The starting design is a 94-residue minibinder that lays its second and third helices against a largely loop-built surface of a Streptomyces alpha-amylase.

Starting design: GGGGKKKKKVDKKKYEKKKKKLLRMMRKLKKKIRRKIRKAKNSPKKQERYEHYLLVVKMKEKNVKALKDAIEDNYIALETVKKLMRKILRKINA

Target: MRTRRTTVATLTATALLGSGLALTASPAYAAPAPSCVKTRVYNTASDYTVQVRNACDRTVRVKIVMRLGRDSKCTTLRKGQYLYHRTTGLQTWKETVTC

A model of the two together, with the target as the first chain:
């Protein structure tokens, strides 16, 4: 029986949540932003705006990933700062990630 | 009053005609995109892209239907949506 690696690997991944593995392992992989980074989408007839707010107690670096178009630049957000990414609505929000 | 913007009016008949023509264009565009999706059954990448365009047209159609008042801001919004619909049409015809 395999008592064993699955459980340890799960615990190891949990223990590294939000700190080590995403930063060290992923040249092509970007980790999802922490839950304290808040994303909101405003979709109107005339535009499409993604708003990201850093509600964390620390500075973060984030990027807005879009479907069918360019992502935002990787941006440093101090506590309480905002990042806006506006399009005409062909591109839509996919994910907000750390970078 | 509070929070009201200045709402410069436009010719109501001209506004409603433009809105009606745009909604008709959007209905035709949805039909064309659905046909493109059926024709792309052997290309998952094309299907995903065309399904995304269909979603965008549906969302903007809902937004256009919600534009009730014949005011300048809404007229400009109709133009903006029309330009986006033409862009999508070009992309599915490419």
């Amino acid at each position: 029986m395999r008592t064993r690696r699955t459980t340890v690997a799960t615990l190891t991944a949990t223990a590294l949540l939000g700190s080590g593995l995403a930063l060290t392992a992923s040249p092509a992989y970007a980790a999802p932003a922490p839950s304290c980074v808040k994303t909101r989408v405003y979709n109107t007839a005339s535009d499409y705006t993604v708003q990201v707010r850093n509600a964390c107690d620390r500075t973060v670096r984030v990027k807005i990933v879009m479907r069918l178009g360019r992502d935002s630049k990787c941006t440093t957000l101090r506590k309480g700062q905002y990042l806006y990414h506006r399009t005409t609505g062909l591109q839509t929000w996919k994910e907000t990630v750390t970078c | 009053g509070g929070g009201g913007k200045k709402k410069k009016k436009v010719d109501k008949k001209k506004y409603e005609k433009k809105k009606k023509k745009l909604l008709r264009m959007m209905r035709k565009l949805k039909k064309k995109i659905r046909r493109k999706i059926r024709k792309a059954k052997n290309s998952p990448k094309k299907q995903e892209r065309y399904e995304h365009y269909l979603l965008v047209v549906k969302m903007k159609e809902k937004n256009v239907k919600a534009l009730k008042d014949a005011i300048e801001d809404n007229y400009i919004a109709l133009e903006t949506v029309k330009k986006l619909m033409r862009k999508i049409l070009r992309k599915i015809n490419a």

On helix 2, binder Lys60 and Asn63 hydrogen-bond to the target stretch from Asn43 to Asp47, while binder His52 rests against target Arg67, Leu68 and Thr92. Helix 3 gathers Leu84, Lys87, Ile88 and Lys91 around target Leu90. Every structure and every shift in binding described here is computed, and none has been checked by experiment. Residues belong to the binder unless marked as the target's.

What does K60I+N63I+A77G+K91E do?

Result: Predicted affinity falls sharply, and the variant has no reliable pose. Isoleucine side chains cannot make the hydrogen bonds that Lys60 and Asn63 form with target Asn43 and the neighbouring backbone. That is a plausible cause, though the other substitutions may contribute.

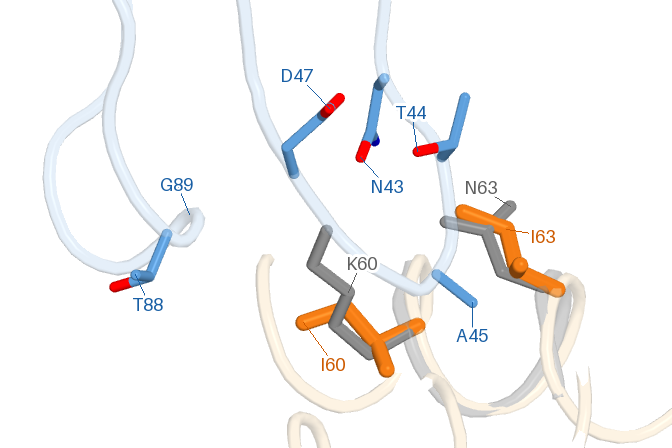
K60I+N63I overlaid on the earlier pose near target Asn43, Thr44 and Asp47, with old side chains gray, new ones orange and target residues blue. Here and below, any dashes link polar atoms that lie close in one sampled model; only those that persist from model to model count as bonds in the text.

How does K60Y+N63S+T80N+L84Q fare?

Result: It is a far poorer predicted binder, with no dependable placement. The same hydrogen-bonding pair is replaced, along with Thr80 beside target Ser46. Gln84 also puts a polar amide where leucine meets target Gly89 and Leu90, which may weaken a hydrophobic contact.

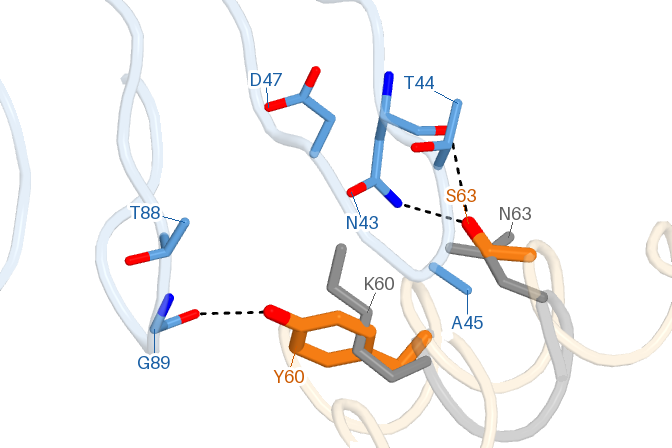
K60Y+N63S beside target Asn43, Thr44 and Asp47.

What follows from H52F+N63S+A77E+I88R?

Result: A large predicted loss follows, and the pose is uncertain. Phenylalanine cannot reproduce the hydrogen bond from His52 to the backbone of target Leu90, and serine has less reach than Asn63. Charges also replace Ala77, near target Ala45, and Ile88, against target Leu90. Any of these could matter.

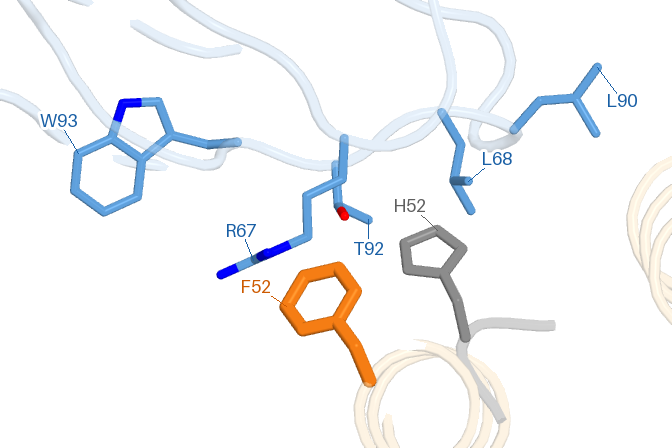
H52F among target Arg67, Leu68, Leu90 and Thr92.

What does I71T do alone?

Result: Predicted affinity is about unchanged. Neither isoleucine nor threonine at this loop position keeps contact with the target. Nearby Leu67 settles against target Ala45 without evident benefit, and the starting design remains the running best.

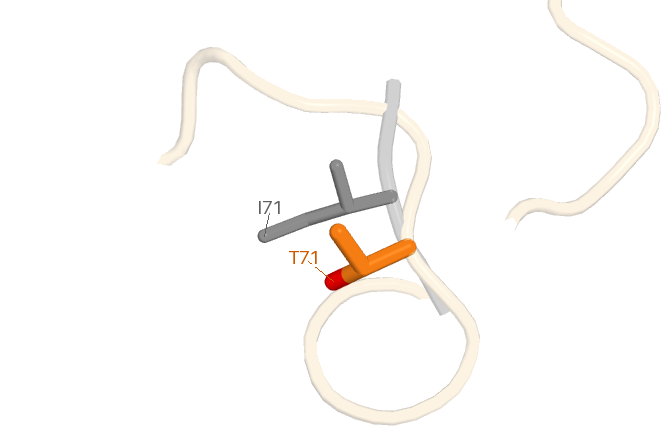
I71T, with no target residue close enough to draw.

How does Q47R+H52Y+K87R compare?

Result: It is inferior by the score. Tyr52 keeps the histidine's contacts and adds hydrogen bonds to target Thr92, but Tyr53 leaves target Leu68. Arg87 only grazes target Gly89, whereas lysine lies against target Leu90. Position 47 makes no lasting contact either way. The lost packing may outweigh the new bonds.

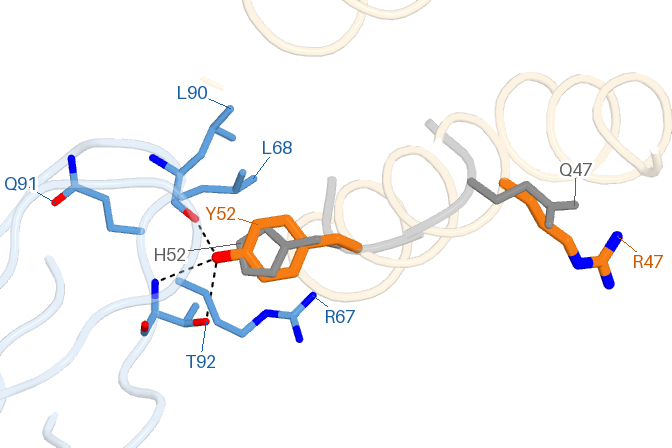
H52Y+Q47R, shown with target Arg67, Leu68, Leu90 and Thr92.

What happens with H52Y+Y75L+T80H?

Result: Predicted affinity falls steeply, leaving no trustworthy pose. Larger rings replace His52, beside target Thr92, and Thr80, beside target Ser46, while Tyr75 has no steady contact to lose. The contacts do not reveal the cause.

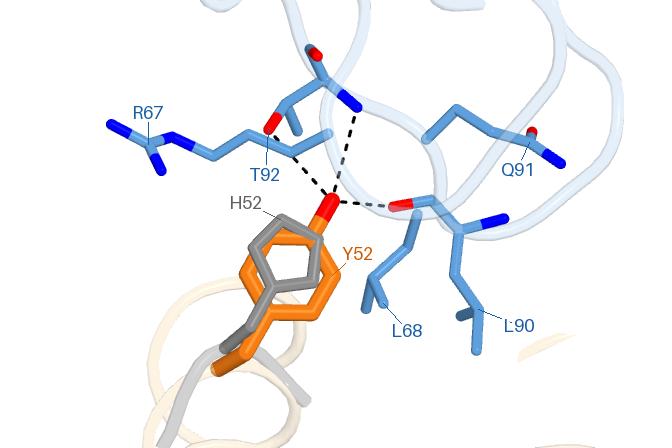
H52Y near target Arg67, Leu68, Leu90 and Thr92.

What is the effect of L84F?

Result: This variant is a poorer predicted binder. Leu84 touches target Gly89 and Leu90, whereas phenylalanine meets target Ser46, Thr88 and Gly89. Tyr53 also loses target Leu90, although Lys60 gains target Ala45. The bulky ring seems to disturb the packing around target Leu90, which the branched leucine fits better.

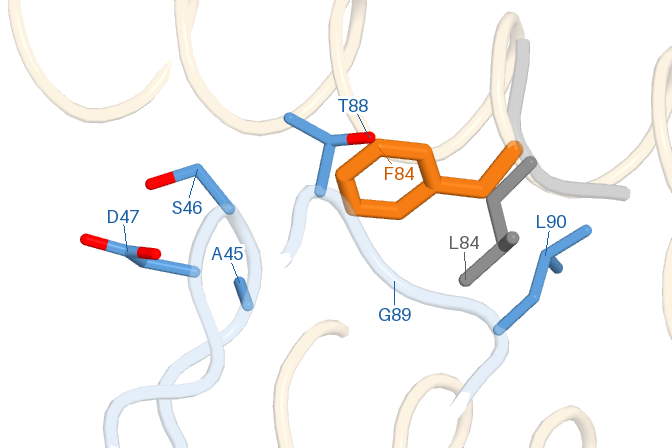
L84F among target Ser46, Thr88, Gly89 and Leu90.

Where does K60R+L67A+A77P+K91T lead?

Result: It brings a heavy predicted loss and cannot be placed reliably. Arginine keeps the charge of Lys60 but offers different hydrogen-bond geometry to the target backbone, and proline may distort helix 3. Shortening Leu67 and Lys91 could also cost contact with target Ala45 and Leu90, respectively.

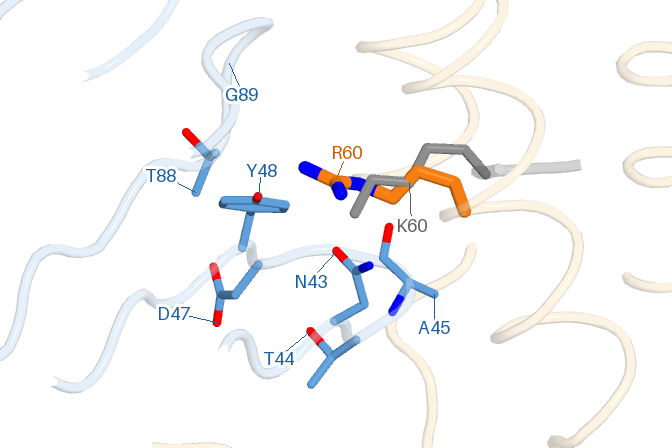
K60R beside target Asn43, Thr44 and Asp47.

What comes of V56Q+K60H+L84F+K87I?

Result: The variant is far inferior by the score, with its pose unresolved. Histidine is probably too short to reproduce the bonds of Lys60. The other substitutions all alter the surroundings of target Leu90, and L84F is already unfavorable alone.

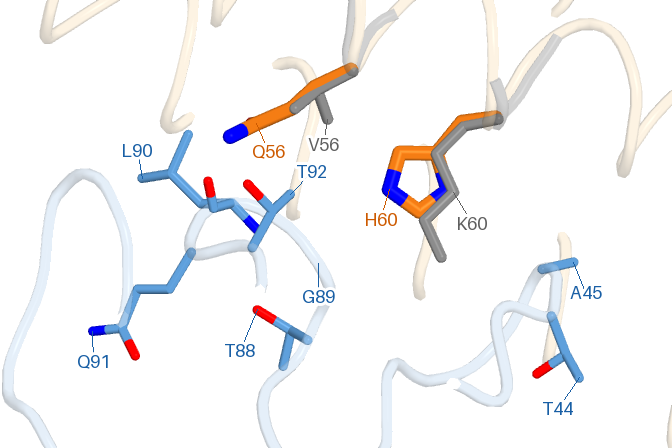
K60H+V56Q overlaid on the earlier pose near target Thr44, Gly89 and Leu90.

How does the design respond to K60Q+N63W+K87R?

Result: Its predicted affinity falls greatly, and no clear pose emerges. Glutamine removes the positive charge that Lys60 directs at the backbone of target Thr44 and Asp47. Tryptophan may crowd target Thr44 and Ala45, and the part played by Arg87 cannot be separated.

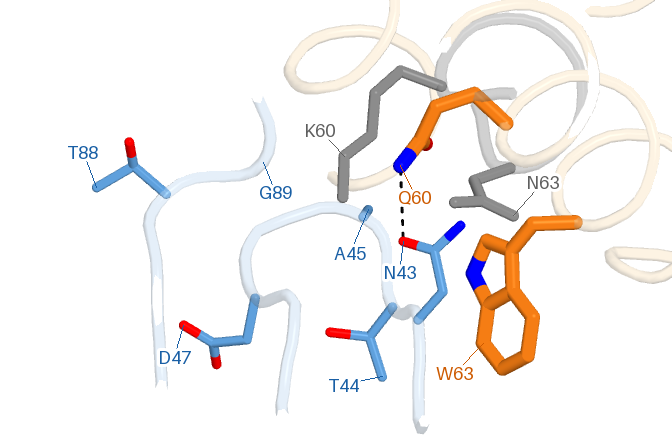
K60Q+N63W near target Asn43, Thr44, Ala45 and Asp47.

What does H52S+T80H+I88M do?

Result: Predicted affinity rises, making this variant the running best. Ser52 keeps target Arg67 and Leu68 but gives up target Thr92 and the backbone hydrogen bond. His80 spans target Ser46 and Thr88, reaching further than threonine, and Met88 stays on target Leu90. Elsewhere, Val56 now meets target Leu90, and Met59 meets target Asn43 and Tyr48. This wider packing may explain the gain, but no single substitution can be credited.

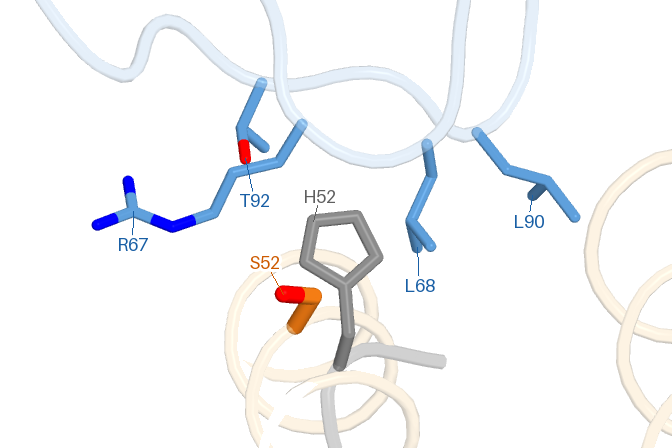
H52S beside target Arg67, Leu68, Leu90 and Thr92.

What happens when M88I restores the original residue?

Result: The variant is a better predicted binder and becomes the running best, carrying H52S+T80H forward. Both side chains touch target Leu90, but with isoleucine Lys87 does too, and Lys60 gains target Ala45. The stiffer, branched side chain may seat the helix more snugly. The previous gain therefore seems to come despite Met88.

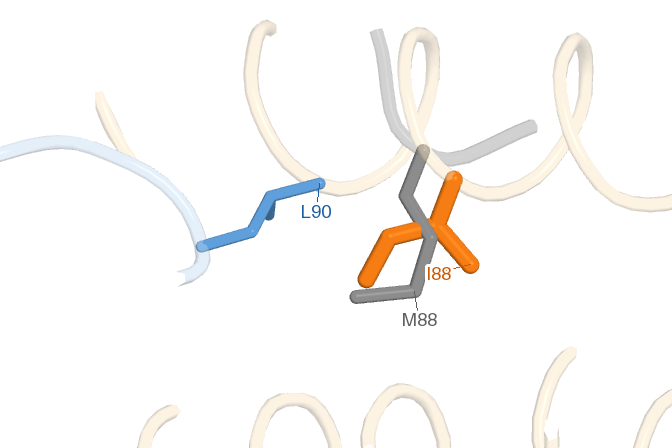
M88I next to target Leu90.

What is the effect of N63A alone?

Result: The predicted loss is large, and the binder's placement becomes uncertain. Alanine removes the amide that hydrogen-bonds to target Asn43 and the backbone of target Thr44. In this design, those bonds appear important for holding helix 2 in place.

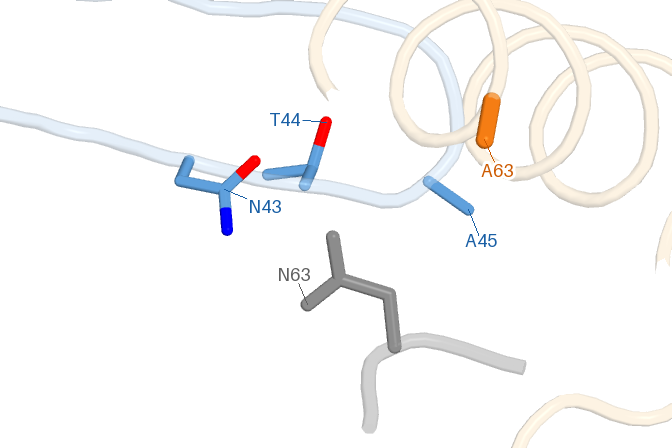
N63A overlaid on the earlier pose near target Asn43, Thr44 and Ala45.

How does S52Y+N63A+I71T+K87R fare?

Result: It is superior by the score, and all four substitutions enter the running best. Tyr52 retains target Arg67 and Leu68, adds packing against target Thr92, and hydrogen-bonds to that residue's side chain and backbone and to the backbone of target Leu90. Ala63 loses its hydrogen bonds but still touches target Thr44 and Ala45. Arg87 stays on target Leu90, and Thr71 remains off the interface.

Elsewhere, the Met59 backbone bonds to target Asn43 and Ala77 meets target Ala45. Glu48 loses a salt bridge to target Lys94, and Tyr53 and Leu55 release target Leu68 and Thr92, respectively. Since N63A alone is costly, its effect evidently depends on context; perhaps the new hydrogen bonds stand in for those of the asparagine.

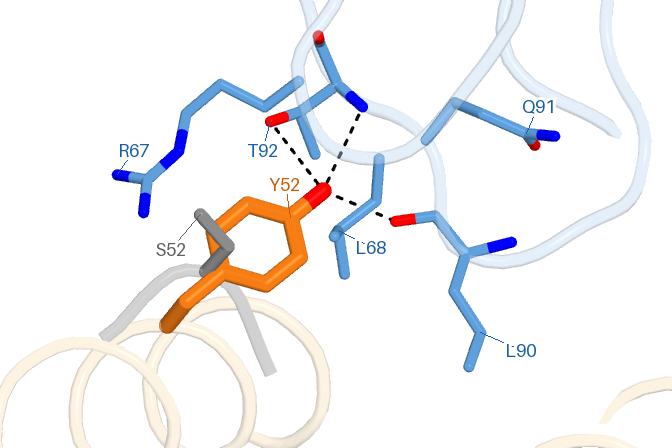
S52Y among target Arg67, Leu68, Leu90 and Thr92.

What follows from A63R+L67M+V81I?

Result: Predicted affinity falls sharply, with no credible pose. All three original residues touch target Ala45. Longer or bulkier replacements, especially arginine, may overfill the space around that small side chain.

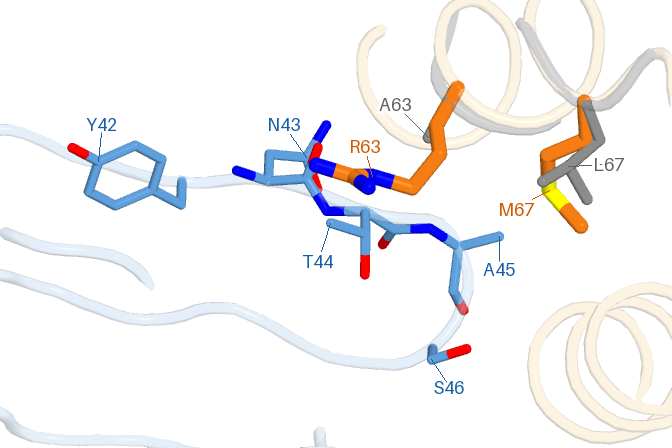
A63R+L67M overlaid on the earlier pose near target Asn43, Thr44 and Ala45.

How does Y52T+A63D+L67N compare?

Result: It is a much poorer predicted binder. Thr52 keeps target Arg67 and Leu68 but loses the tyrosine's hydrogen bonds, and both it and Met59 lose packing against target Thr92. Asp63 bonds to target Asn43 and the backbone of target Ala45, yet Asn67 scarcely reaches that alanine, Ala77 leaves it, and the Met59 backbone bond disappears. New packing by Tyr53 and Leu55 does not compensate. Losing the tyrosine and partly burying a charge are both plausible costs.

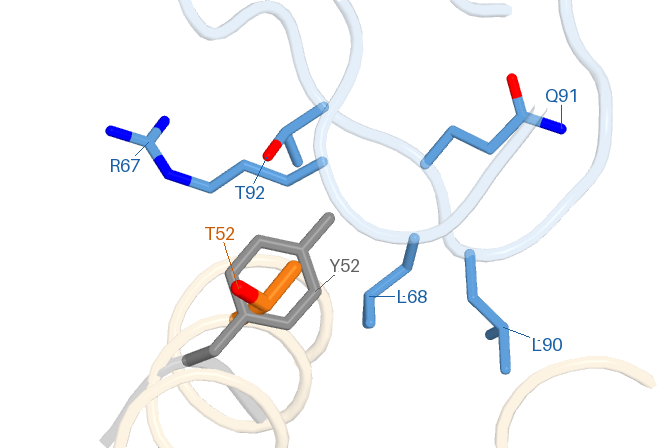
Y52T near target Arg67, Leu68, Leu90 and Thr92.

What comes of Y53T+M59F+A63I+L67I?

Result: A large predicted loss comes with an unresolved pose. Flexible Met59 fits among target Asn43, Tyr48 and Thr92, where a rigid ring may not. Isoleucines at 63 and 67 could disturb the fit around target Ala45, while Tyr53 has only marginal contacts to lose.

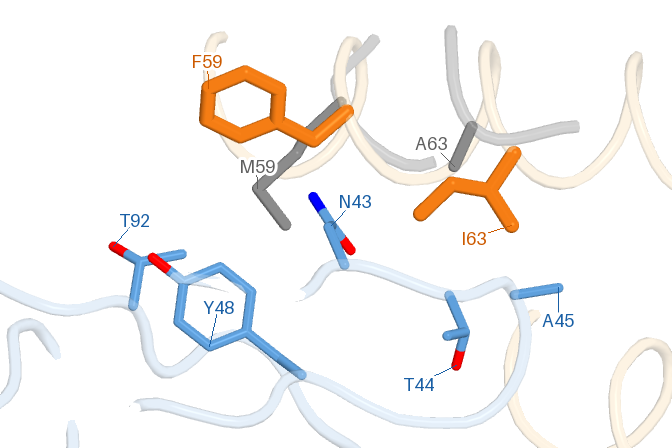
M59F+A63I beside target Asn43, Ala45, Tyr48 and Thr92.

Where does Y52K+L67M+L84F lead?

Result: By the score it is far inferior, and it cannot be positioned with confidence. Lysine removes the tyrosine's ring and hydroxyl and may be repelled by target Arg67. Met67 changes a contact with target Ala45, and L84F may again upset packing at target Leu90.

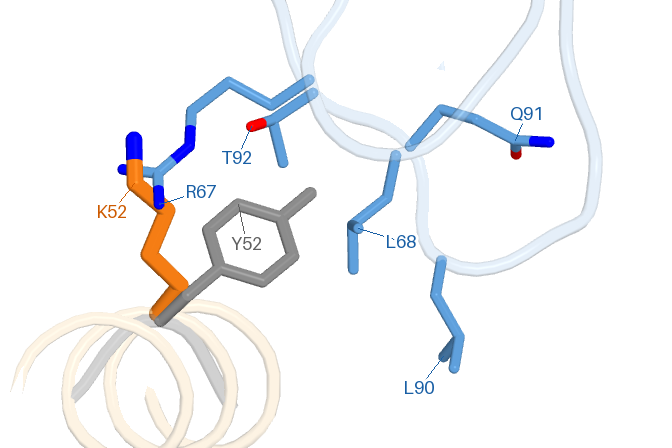
Y52K overlaid on the earlier pose near target Arg67, Leu68 and Thr92.

What does Y75L do alone?

Result: Predicted affinity holds about level, so the running best keeps Tyr75. Neither side chain at this helix 3 position stays in touch with the target, which fits the lack of effect.

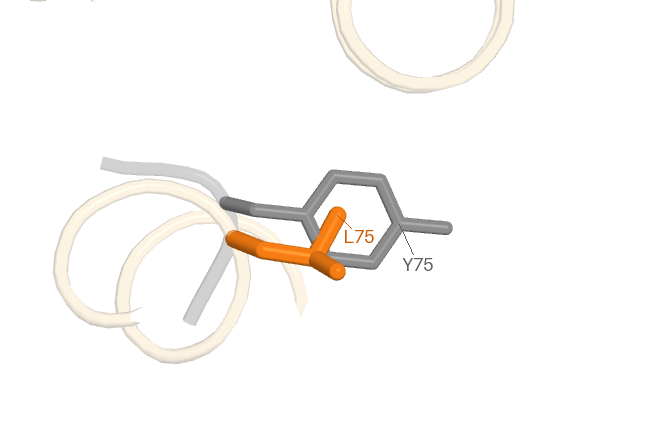
Y75L, with no target residue near enough to show.

The best design overall carries H52Y+N63A+I71T+T80H+K87R. It is a far better predicted binder than the start, and its interface is modelled with confidence.

Final design: GGGGKKKKKVDKKKYEKKKKKLLRMMRKLKKKIRRKIRKAKNSPKKQERYEYYLLVVKMKEKAVKALKDATEDNYIALEHVKKLMRRILRKINA

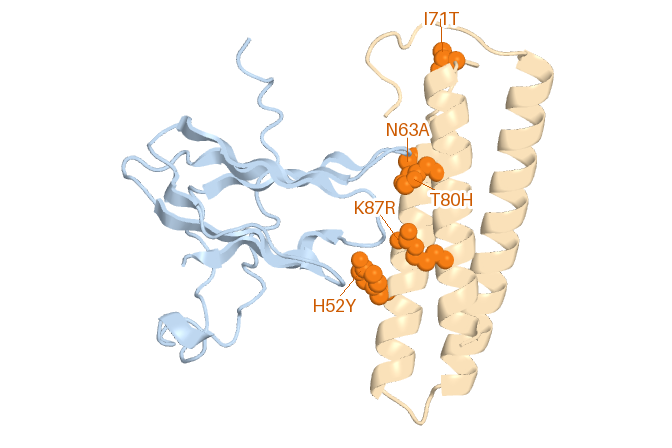
The final complex, with the target pale blue, the binder pale orange and side chains that differ from the start as orange spheres.

The predictions favor a binder that grips two neighbouring target loops. At the one around target Ala45, they favor Lys60, whose long, charged side chain bonds to target Asn43 and the backbone of target Thr44 and Asp47. Every variant replacing it fares far worse, although none changes it alone. Flexible Met59 lies alongside, and nonpolar Ala63, Leu67, Ala77 and Val81 enclose target Ala45. Position 63 suits hydrogen-bonding asparagine, with alanine favored only in the company of S52Y+I71T+K87R.

At the other loop, the predictions favor aliphatic packing around target Leu90, with leucine over phenylalanine at 84 and isoleucine over methionine at 88, flanked by the long chains of Arg87 and Lys91. His80 bridges the loops through target Ser46 and Thr88, and Tyr52 supplies a ring and hydrogen bonds at target Thr92. Both also appear in losing variants, even together, so their value seems to depend on the surrounding sequence.

The predictions suggest avoiding bulk or charge at 63 and disruption of the packing around target Leu90, though much of that evidence comes from combined substitutions. Positions 71 and 75 lie off the interface, and the single substitutions tried there leave predicted affinity essentially unchanged.